# Minibinder variants against FliT

The target is the flagellar protein FliT from Methylobacter, possibly one domain of it.

Target sequence: MSAIAELLQQLDNFADLIGVAIESGDWDGLNDLLVNRQEVLLTLSTLALSDQERELAVRTMASIQSTDRQFLVIVQSQKETLQKQVASLAHDRKAVQAYQSE

Starting binder sequence: MSLLEEVMAFLLAIRKESKKDRKKRKGGGPSPQDQIDSALDELEEDLVVFEMLIEAFAEEDEDEEERERRRRRRRR

The structures are modelled, and every effect on binding is an in silico estimate from a model's scoring of the interface, not a measurement.

## L12E

The starting design is the first reference. Leu12 sits on the binder's first helix, where it touches the target's Gln38 and Glu39. The replacement puts a negatively charged glutamate there, close to an acidic target residue.

The variant is predicted to bind about as well as the reference, which stays unchanged. Glu12 makes only marginal contact with the target's Leu42, while the binder's neighbouring Leu11 now rests against the target's Leu41 and Leu42. That new leucine contact may offset what Leu12 gave up.

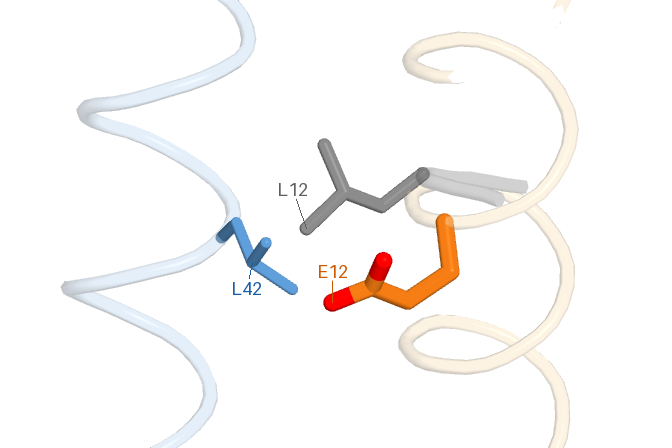
Close-up of L12E, with the old side chain in gray, the new one in orange and the target's Leu42 in blue; the old binder is laid onto the new pose. Each close-up shows one of several predicted models, with close polar atoms joined by dashes; only those that persist from model to model count as bonds in the text.

## R15V and L53F

Two replacements come together here. On the first helix, Arg15 lies along the target's Leu34 and Val35 and hydrogen-bonds to Gln38; it becomes valine. On the second helix, Leu53 touches the target's Leu41 and Met61; it becomes phenylalanine.

The pair is a better predicted binder, and both replacements are carried into the new reference. Val15 now sits against the target's Gln38 and Leu42, and Phe53 keeps both of its old contacts while adding Ser45. More nonpolar surface facing this leucine-rich stretch is a likely reason, but the two changes are never separated, so neither can claim the gain.

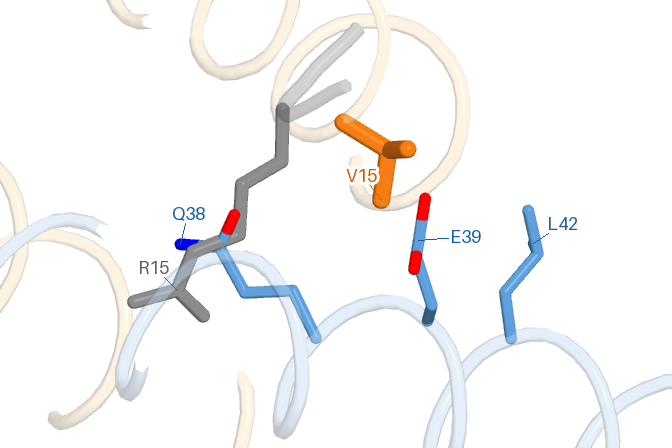
Close-up of R15V, with the target's Gln38, Glu39 and Leu42, the old binder laid onto the new pose.

## I36M

Ile36, near the start of the second helix, rests on the target's Trp27 and on the side chain of Lys79. Methionine is longer and more flexible, but still nonpolar.

This replacement is predicted to be harmless, with no real gain, and the reference stands. Met36 keeps Trp27 and Lys79 and reaches Val75 and Gln78 as well. The binder's Val15 loses its contact with the target's Leu42, and this may cancel the extra reach.

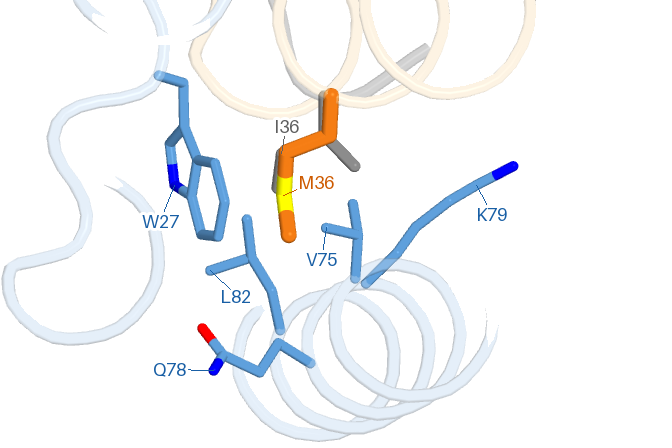
Close-up of I36M, with the target's Trp27, Val75, Gln78, Lys79 and Leu82.

## L43A

Leu43 is in the middle of the second helix and touches four target residues: Leu34, Asp68, Phe71 and Leu72. Alanine keeps the position nonpolar but removes most of the side chain.

The variant is expected to be a weaker binder, so Leu43 stays. Ala43 holds on to Leu72 alone. The likely cause is lost bulk: alanine is too short to fill the space between the target's nonpolar side chains.

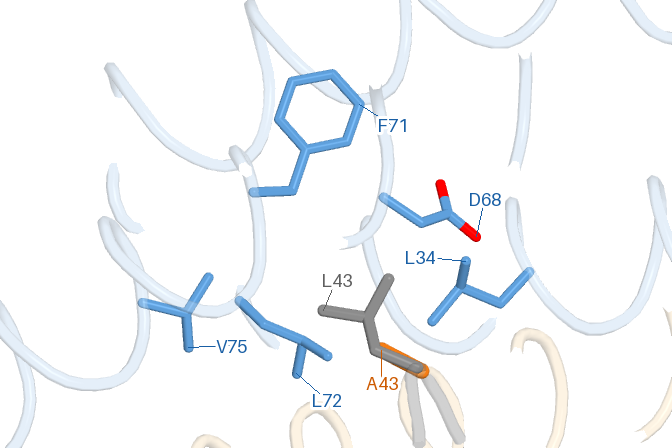
Close-up of L43A, with the target's Leu34, Asp68, Phe71, Leu72 and Val75.

## E42S

Next to Leu43, the binder's Glu42 lies against the target's Leu34 and hydrogen-bonds to Gln38. Serine is smaller and carries no charge.

Despite the hydrogen bond at stake, this replacement is predicted to be helpful, and Ser42 joins the reference. It still touches Leu34, but its bond to Gln38 is gone. One plausible reading is that a charged group beside a leucine costs more than that single hydrogen bond returns.

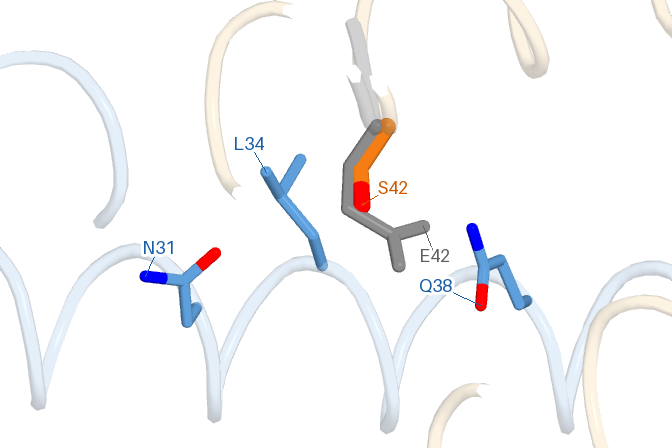
Close-up of E42S, with the target's Asn31, Leu34 and Gln38.

## F57W

Phe57 is further along the second helix, in contact with the target's Leu49, Arg54, Ala57 and Val58. Tryptophan is also aromatic, but larger.

The variant is a better predicted binder and becomes the reference. Trp57 keeps all four contacts and adds the target's Leu44 and Met61. The wider ring system probably covers more of this largely nonpolar patch, enough to outweigh a few small contacts lost elsewhere.

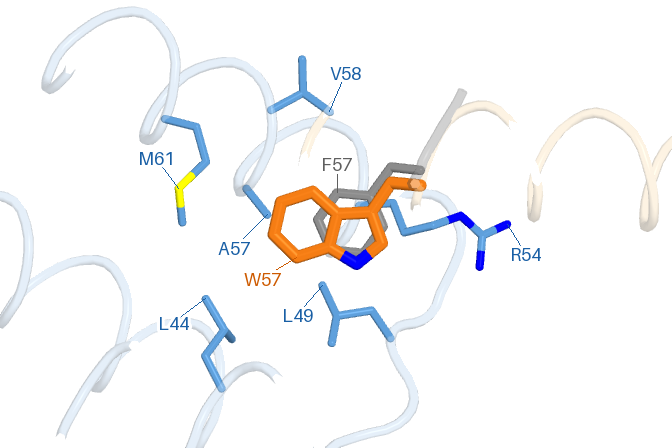
Close-up of F57W, with the target's Leu44, Leu49, Arg54, Ala57, Val58 and Met61.

## E51D

Glu51, on the second helix, hydrogen-bonds to the target's Gln65. Aspartate has the same charge on a shorter side chain.

Predicted binding hardly moves, and the reference keeps Glu51. Asp51 makes the same hydrogen bond to Gln65, which fits the flat result: the charge and the polar contact both survive the shortening.

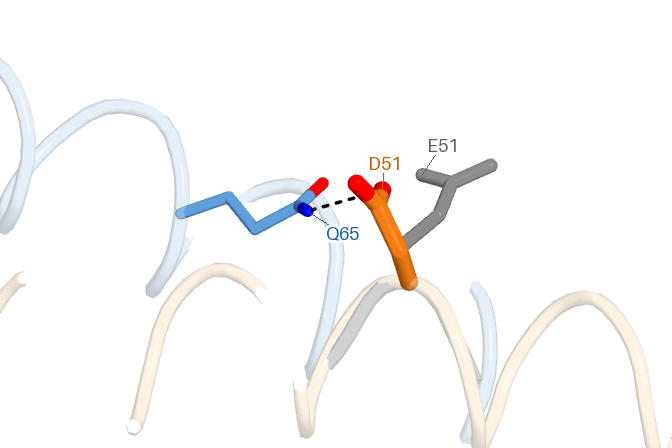
Close-up of E51D, with the target's Gln65.

## R22F and L47I

This variant again changes both helices. Arg22, on the first, lies against the target's Val35 and hydrogen-bonds to Asn36; it becomes phenylalanine. Leu47, on the second, touches the target's Gln65 and Arg69; it becomes isoleucine.

Together they make a poorer predicted binder, and neither is kept. Phe22 has little more than a glancing contact with the target's Asp32, whereas Ile47 keeps both old contacts and adds Asp68. The contacts therefore cast more suspicion on the loss of arginine's polar bond, though the pair leaves the blame unsettled.

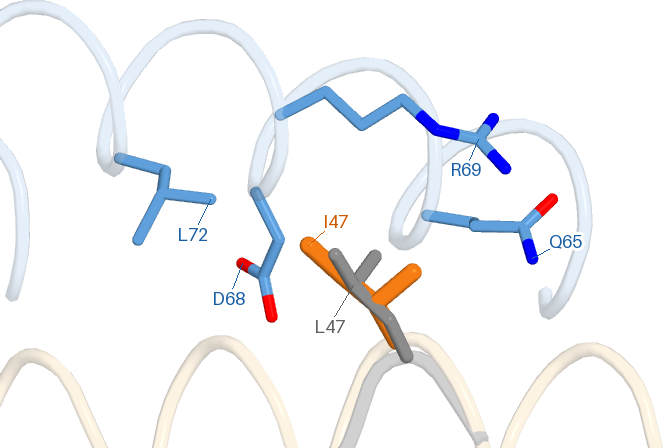
Close-up of L47I, with the target's Gln65, Asp68, Arg69 and Leu72.

## L11Y

Leu11, on the first helix, rests on the target's Leu41 and Leu42. Tyrosine brings an aromatic ring and a hydroxyl group, and so a chance of a new polar contact.

The variant is expected to be a much weaker binder, and the reference keeps Leu11. Yet Tyr11 still touches both leucines, adds Gln38 and hydrogen-bonds to that residue's backbone. The contact pattern does not account for so large a drop; a bulkier, more polar side chain may simply fit poorly in this nonpolar spot.

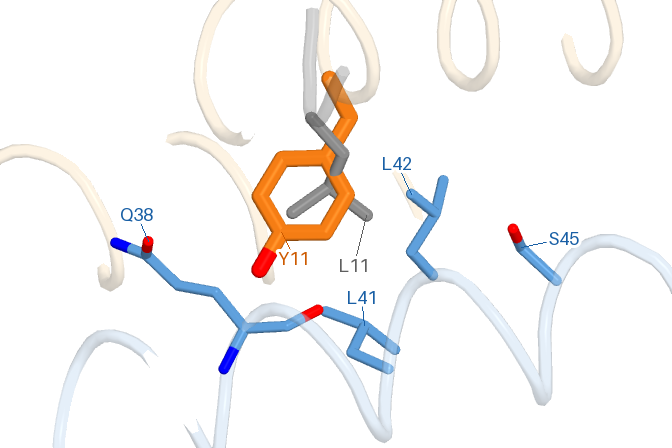
Close-up of L11Y, with the target's Gln38, Leu41, Leu42 and Ser45.

## E55T

Glu55 is on the second helix but has no lasting contact with the target. Threonine is smaller and uncharged.

The replacement is predicted to be harmless, and the reference does not change. Thr55 has no lasting contact either, so there is little at the interface for it to alter.

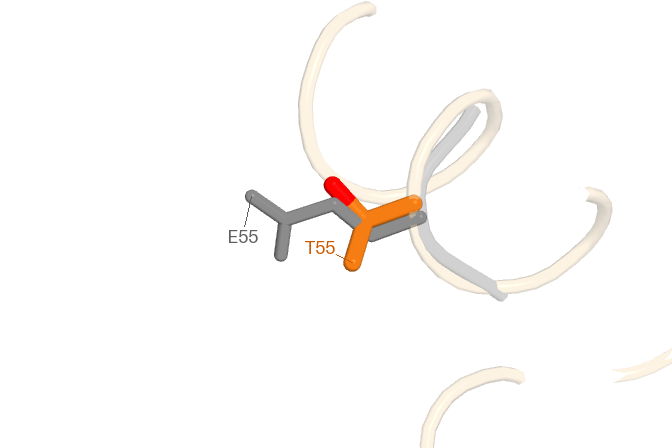
Close-up of E55T, where no target residue is near enough to be drawn.

## R76Q

Arg76 is the binder's last residue, in a loop and without a steady contact with the target. Glutamine removes its positive charge.

The variant is level with the reference in predicted binding, and Arg76 remains. Gln76 is equally detached from the target, which probably explains why the lost charge matters so little.

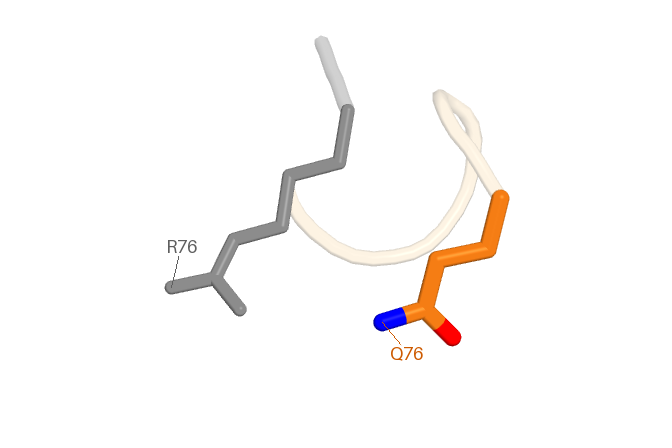
Close-up of R76Q, with the old binder laid onto the new pose and no target residue near enough to be drawn.

## E60P

Glu60, one helical turn or so beyond Trp57, lies against the target's Arg54 and forms a salt bridge with it. Proline has no charge and is a poor fit inside a helix.

The variant is a poorer predicted binder, so Glu60 is retained. Pro60 has no steady contact with the target, and the binder's neighbouring Asp61 loses its own salt bridge to Arg54. Losing the acidic partners of a basic residue is the likely reason, perhaps with some disturbance of the helix.

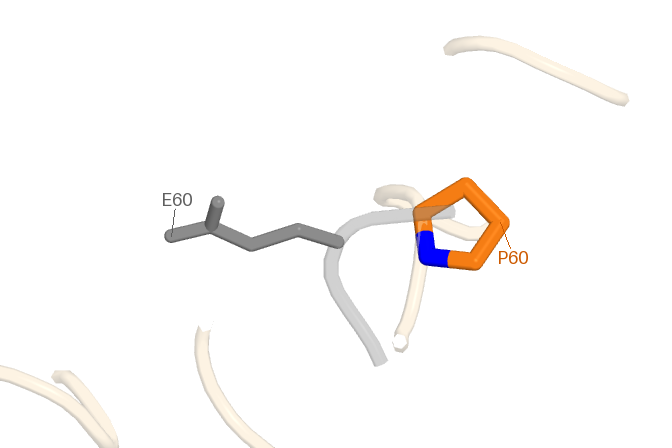
Close-up of E60P, with the old binder laid onto the new pose and no target residue near enough to be drawn.

## L40A and L43R

Two neighbours on the second helix change at once. Leu40 touches the target's Leu72, Val75 and Gln76, and becomes alanine. Leu43 touches Leu34, Asp68 and Leu72, and becomes arginine.

The pair is expected to be a far weaker binder and is dropped. The model cannot place this complex with confidence, so no new contacts can be read from it. Trimming one leucine and putting a charge in place of another probably undermines the nonpolar centre of the interface, but the shares of the two replacements are unknown.

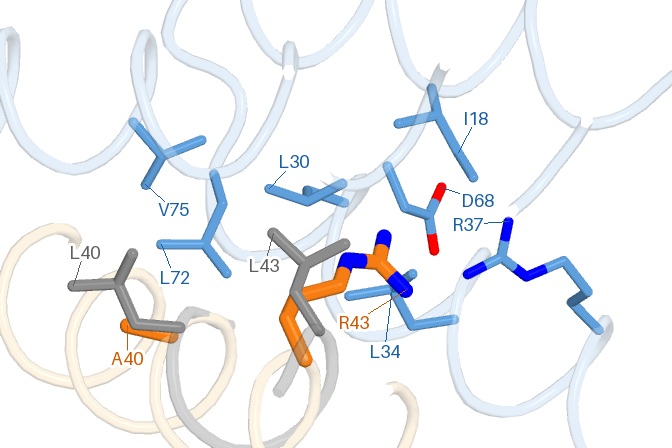
Close-up of L40A and L43R, with the variant laid onto the earlier design's pose and the target's Ile18, Leu30, Leu34, Arg37, Asp68, Leu72 and Val75.

## L47F

Leu47 is varied again, this time alone. In the reference it touches the target's Gln65 and Arg69, and phenylalanine offers a larger, aromatic surface.

Binding is predicted to be essentially unchanged, and Leu47 stays. Phe47 keeps both contacts and adds Asp68 and Leu72. Much of what it meets is polar or charged, which may be why extra nonpolar surface brings no benefit.

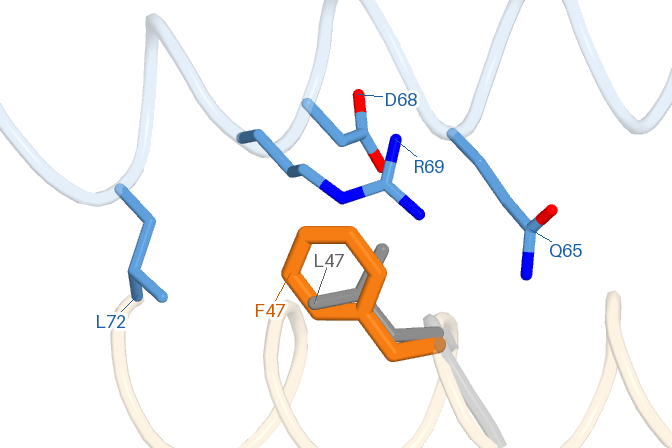
Close-up of L47F, with the target's Gln65, Asp68, Arg69 and Leu72.

## S38G

Ser38, early in the second helix, hydrogen-bonds to the target's Asn31. Glycine has no side chain with which to do so.

Even so, the variant is as good a predicted binder as the reference, which is left as it was. Gly38 only just reaches Asn31. The lost hydrogen bond seems to contribute little on its own.

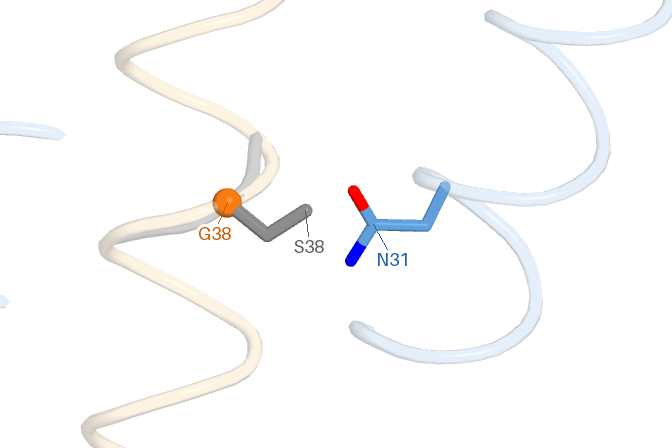
Close-up of S38G, with the target's Asn31.

## D46Q and R76Q

Asp46, on the second helix, forms a salt bridge with the target's Arg37 and hydrogen-bonds to Gln38, but it also lies near Asp68, which has the same charge. It becomes glutamine. The contact-free Arg76 becomes glutamine too.

The double replacement is predicted to be neutral, and neither part is adopted. Gln46 hydrogen-bonds to Arg37 and to the backbone of the target's Leu34, and still touches Gln38. These polar contacts, along with relief from Asp68, may make up for the missing salt bridge.

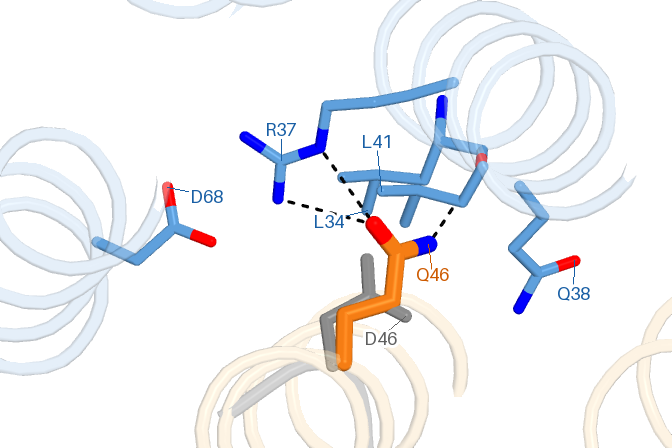
Close-up of D46Q, with the target's Leu34, Arg37, Gln38, Leu41 and Asp68.

## I36Q and L43F

Ile36, resting on the target's Trp27 and Lys79, becomes the polar glutamine. Leu43, against Leu34, Asp68 and Leu72, becomes the larger phenylalanine.

No clear change in binding is predicted, and the reference holds. Gln36 keeps Trp27 and swaps Lys79 for Val75, while Phe43 retains its three contacts and gains Ile18, Leu30 and Phe71. Phenylalanine's added surface could be hiding a small cost at position 36, but the pair cannot show whether it does.

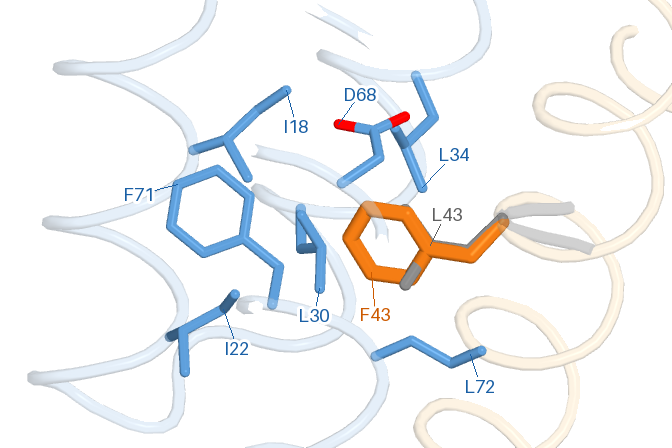
Close-up of L43F, with the target's Ile18, Ile22, Leu30, Leu34, Asp68, Phe71 and Leu72.

## I36A

Here Ile36 changes alone, to the much smaller alanine. The contacts at stake are again the target's Trp27 and Lys79.

The replacement is predicted to be harmless, and Ile36 is kept. Ala36 still touches both residues, and the binder's Leu40 and Leu43 pick up Lys79 and Phe71 respectively. Bulk appears to matter less here than at position 43.

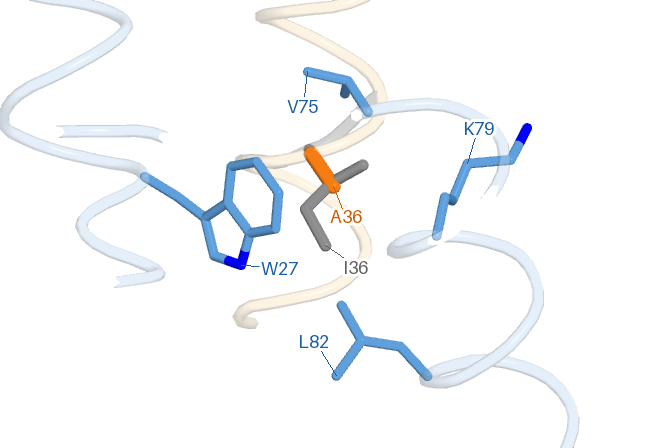
Close-up of I36A, with the target's Trp27, Val75, Lys79 and Leu82.

## R75P

Arg75 is next to the binder's C-terminal end and has no steady contact with the target. Proline removes the charge and restricts the backbone.

Predicted binding stays about the same, and the reference is not replaced. Pro75 is likewise free of the target, so a rigid residue at this far end probably has little to disturb.

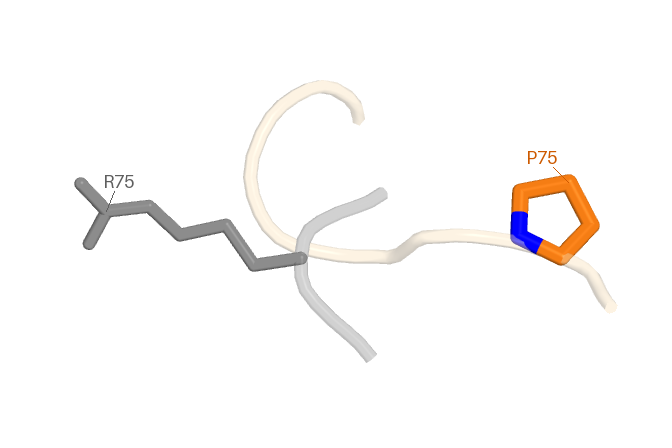
Close-up of R75P, with the old binder laid onto the new pose and no target residue near enough to be drawn.

## The best design

The overall best is the starting design with R15V, E42S, L53F and F57W. It is a far better predicted binder than the start.

Final binder sequence: MSLLEEVMAFLLAIVKESKKDRKKRKGGGPSPQDQIDSALDSLEEDLVVFEMFIEAWAEEDEDEEERERRRRRRRR

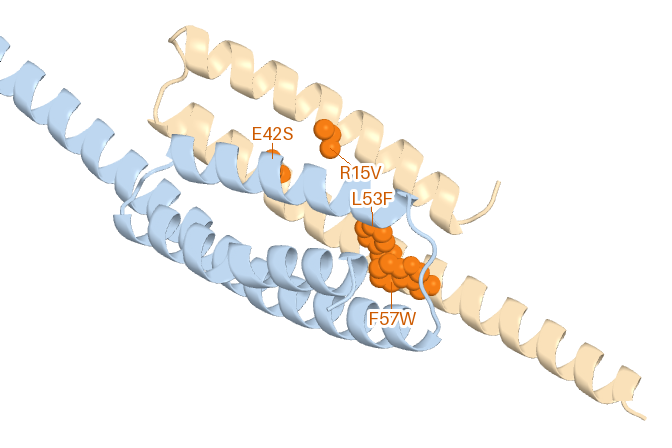
The whole final complex, with the target in pale blue, the binder in pale orange and the side chains that differ from the start as orange spheres.

## What FliT wants from a binder

The predictions favor a nonpolar core along the binder's two helices. Position 43 needs a sizeable nonpolar side chain facing the target's Leu34 and Leu72: alanine is predicted to weaken binding, and phenylalanine is tolerated alongside I36Q. Arginine there belongs to a much poorer pair, though L40A shares the blame. Position 11 favors leucine over tyrosine, even though tyrosine gains contacts. At position 57 a broad aromatic suits the patch around the target's Leu49, Ala57 and Val58, with tryptophan ahead of phenylalanine. Valine at 15 and phenylalanine at 53 are favored as a pair.

Polar groups earn their place unevenly. Glu60 is worth keeping opposite the target's Arg54, and proline is best avoided there. Position 42 favors small, uncharged serine over glutamate, whereas position 51 accepts either acid. Arg22 may matter through Asn36, but its only test is shared with L47I.

Other positions leave room to vary. Position 36 accepts methionine or alanine, position 47 accepts phenylalanine, and positions 12 and 38 tolerate glutamate and glycine. Residues 55, 75 and 76, away from the target, have little predicted influence in the changes tried. A count of contacts is a weak guide by itself: losing a hydrogen bond can accompany a predicted gain, and adding one can accompany a steep predicted loss.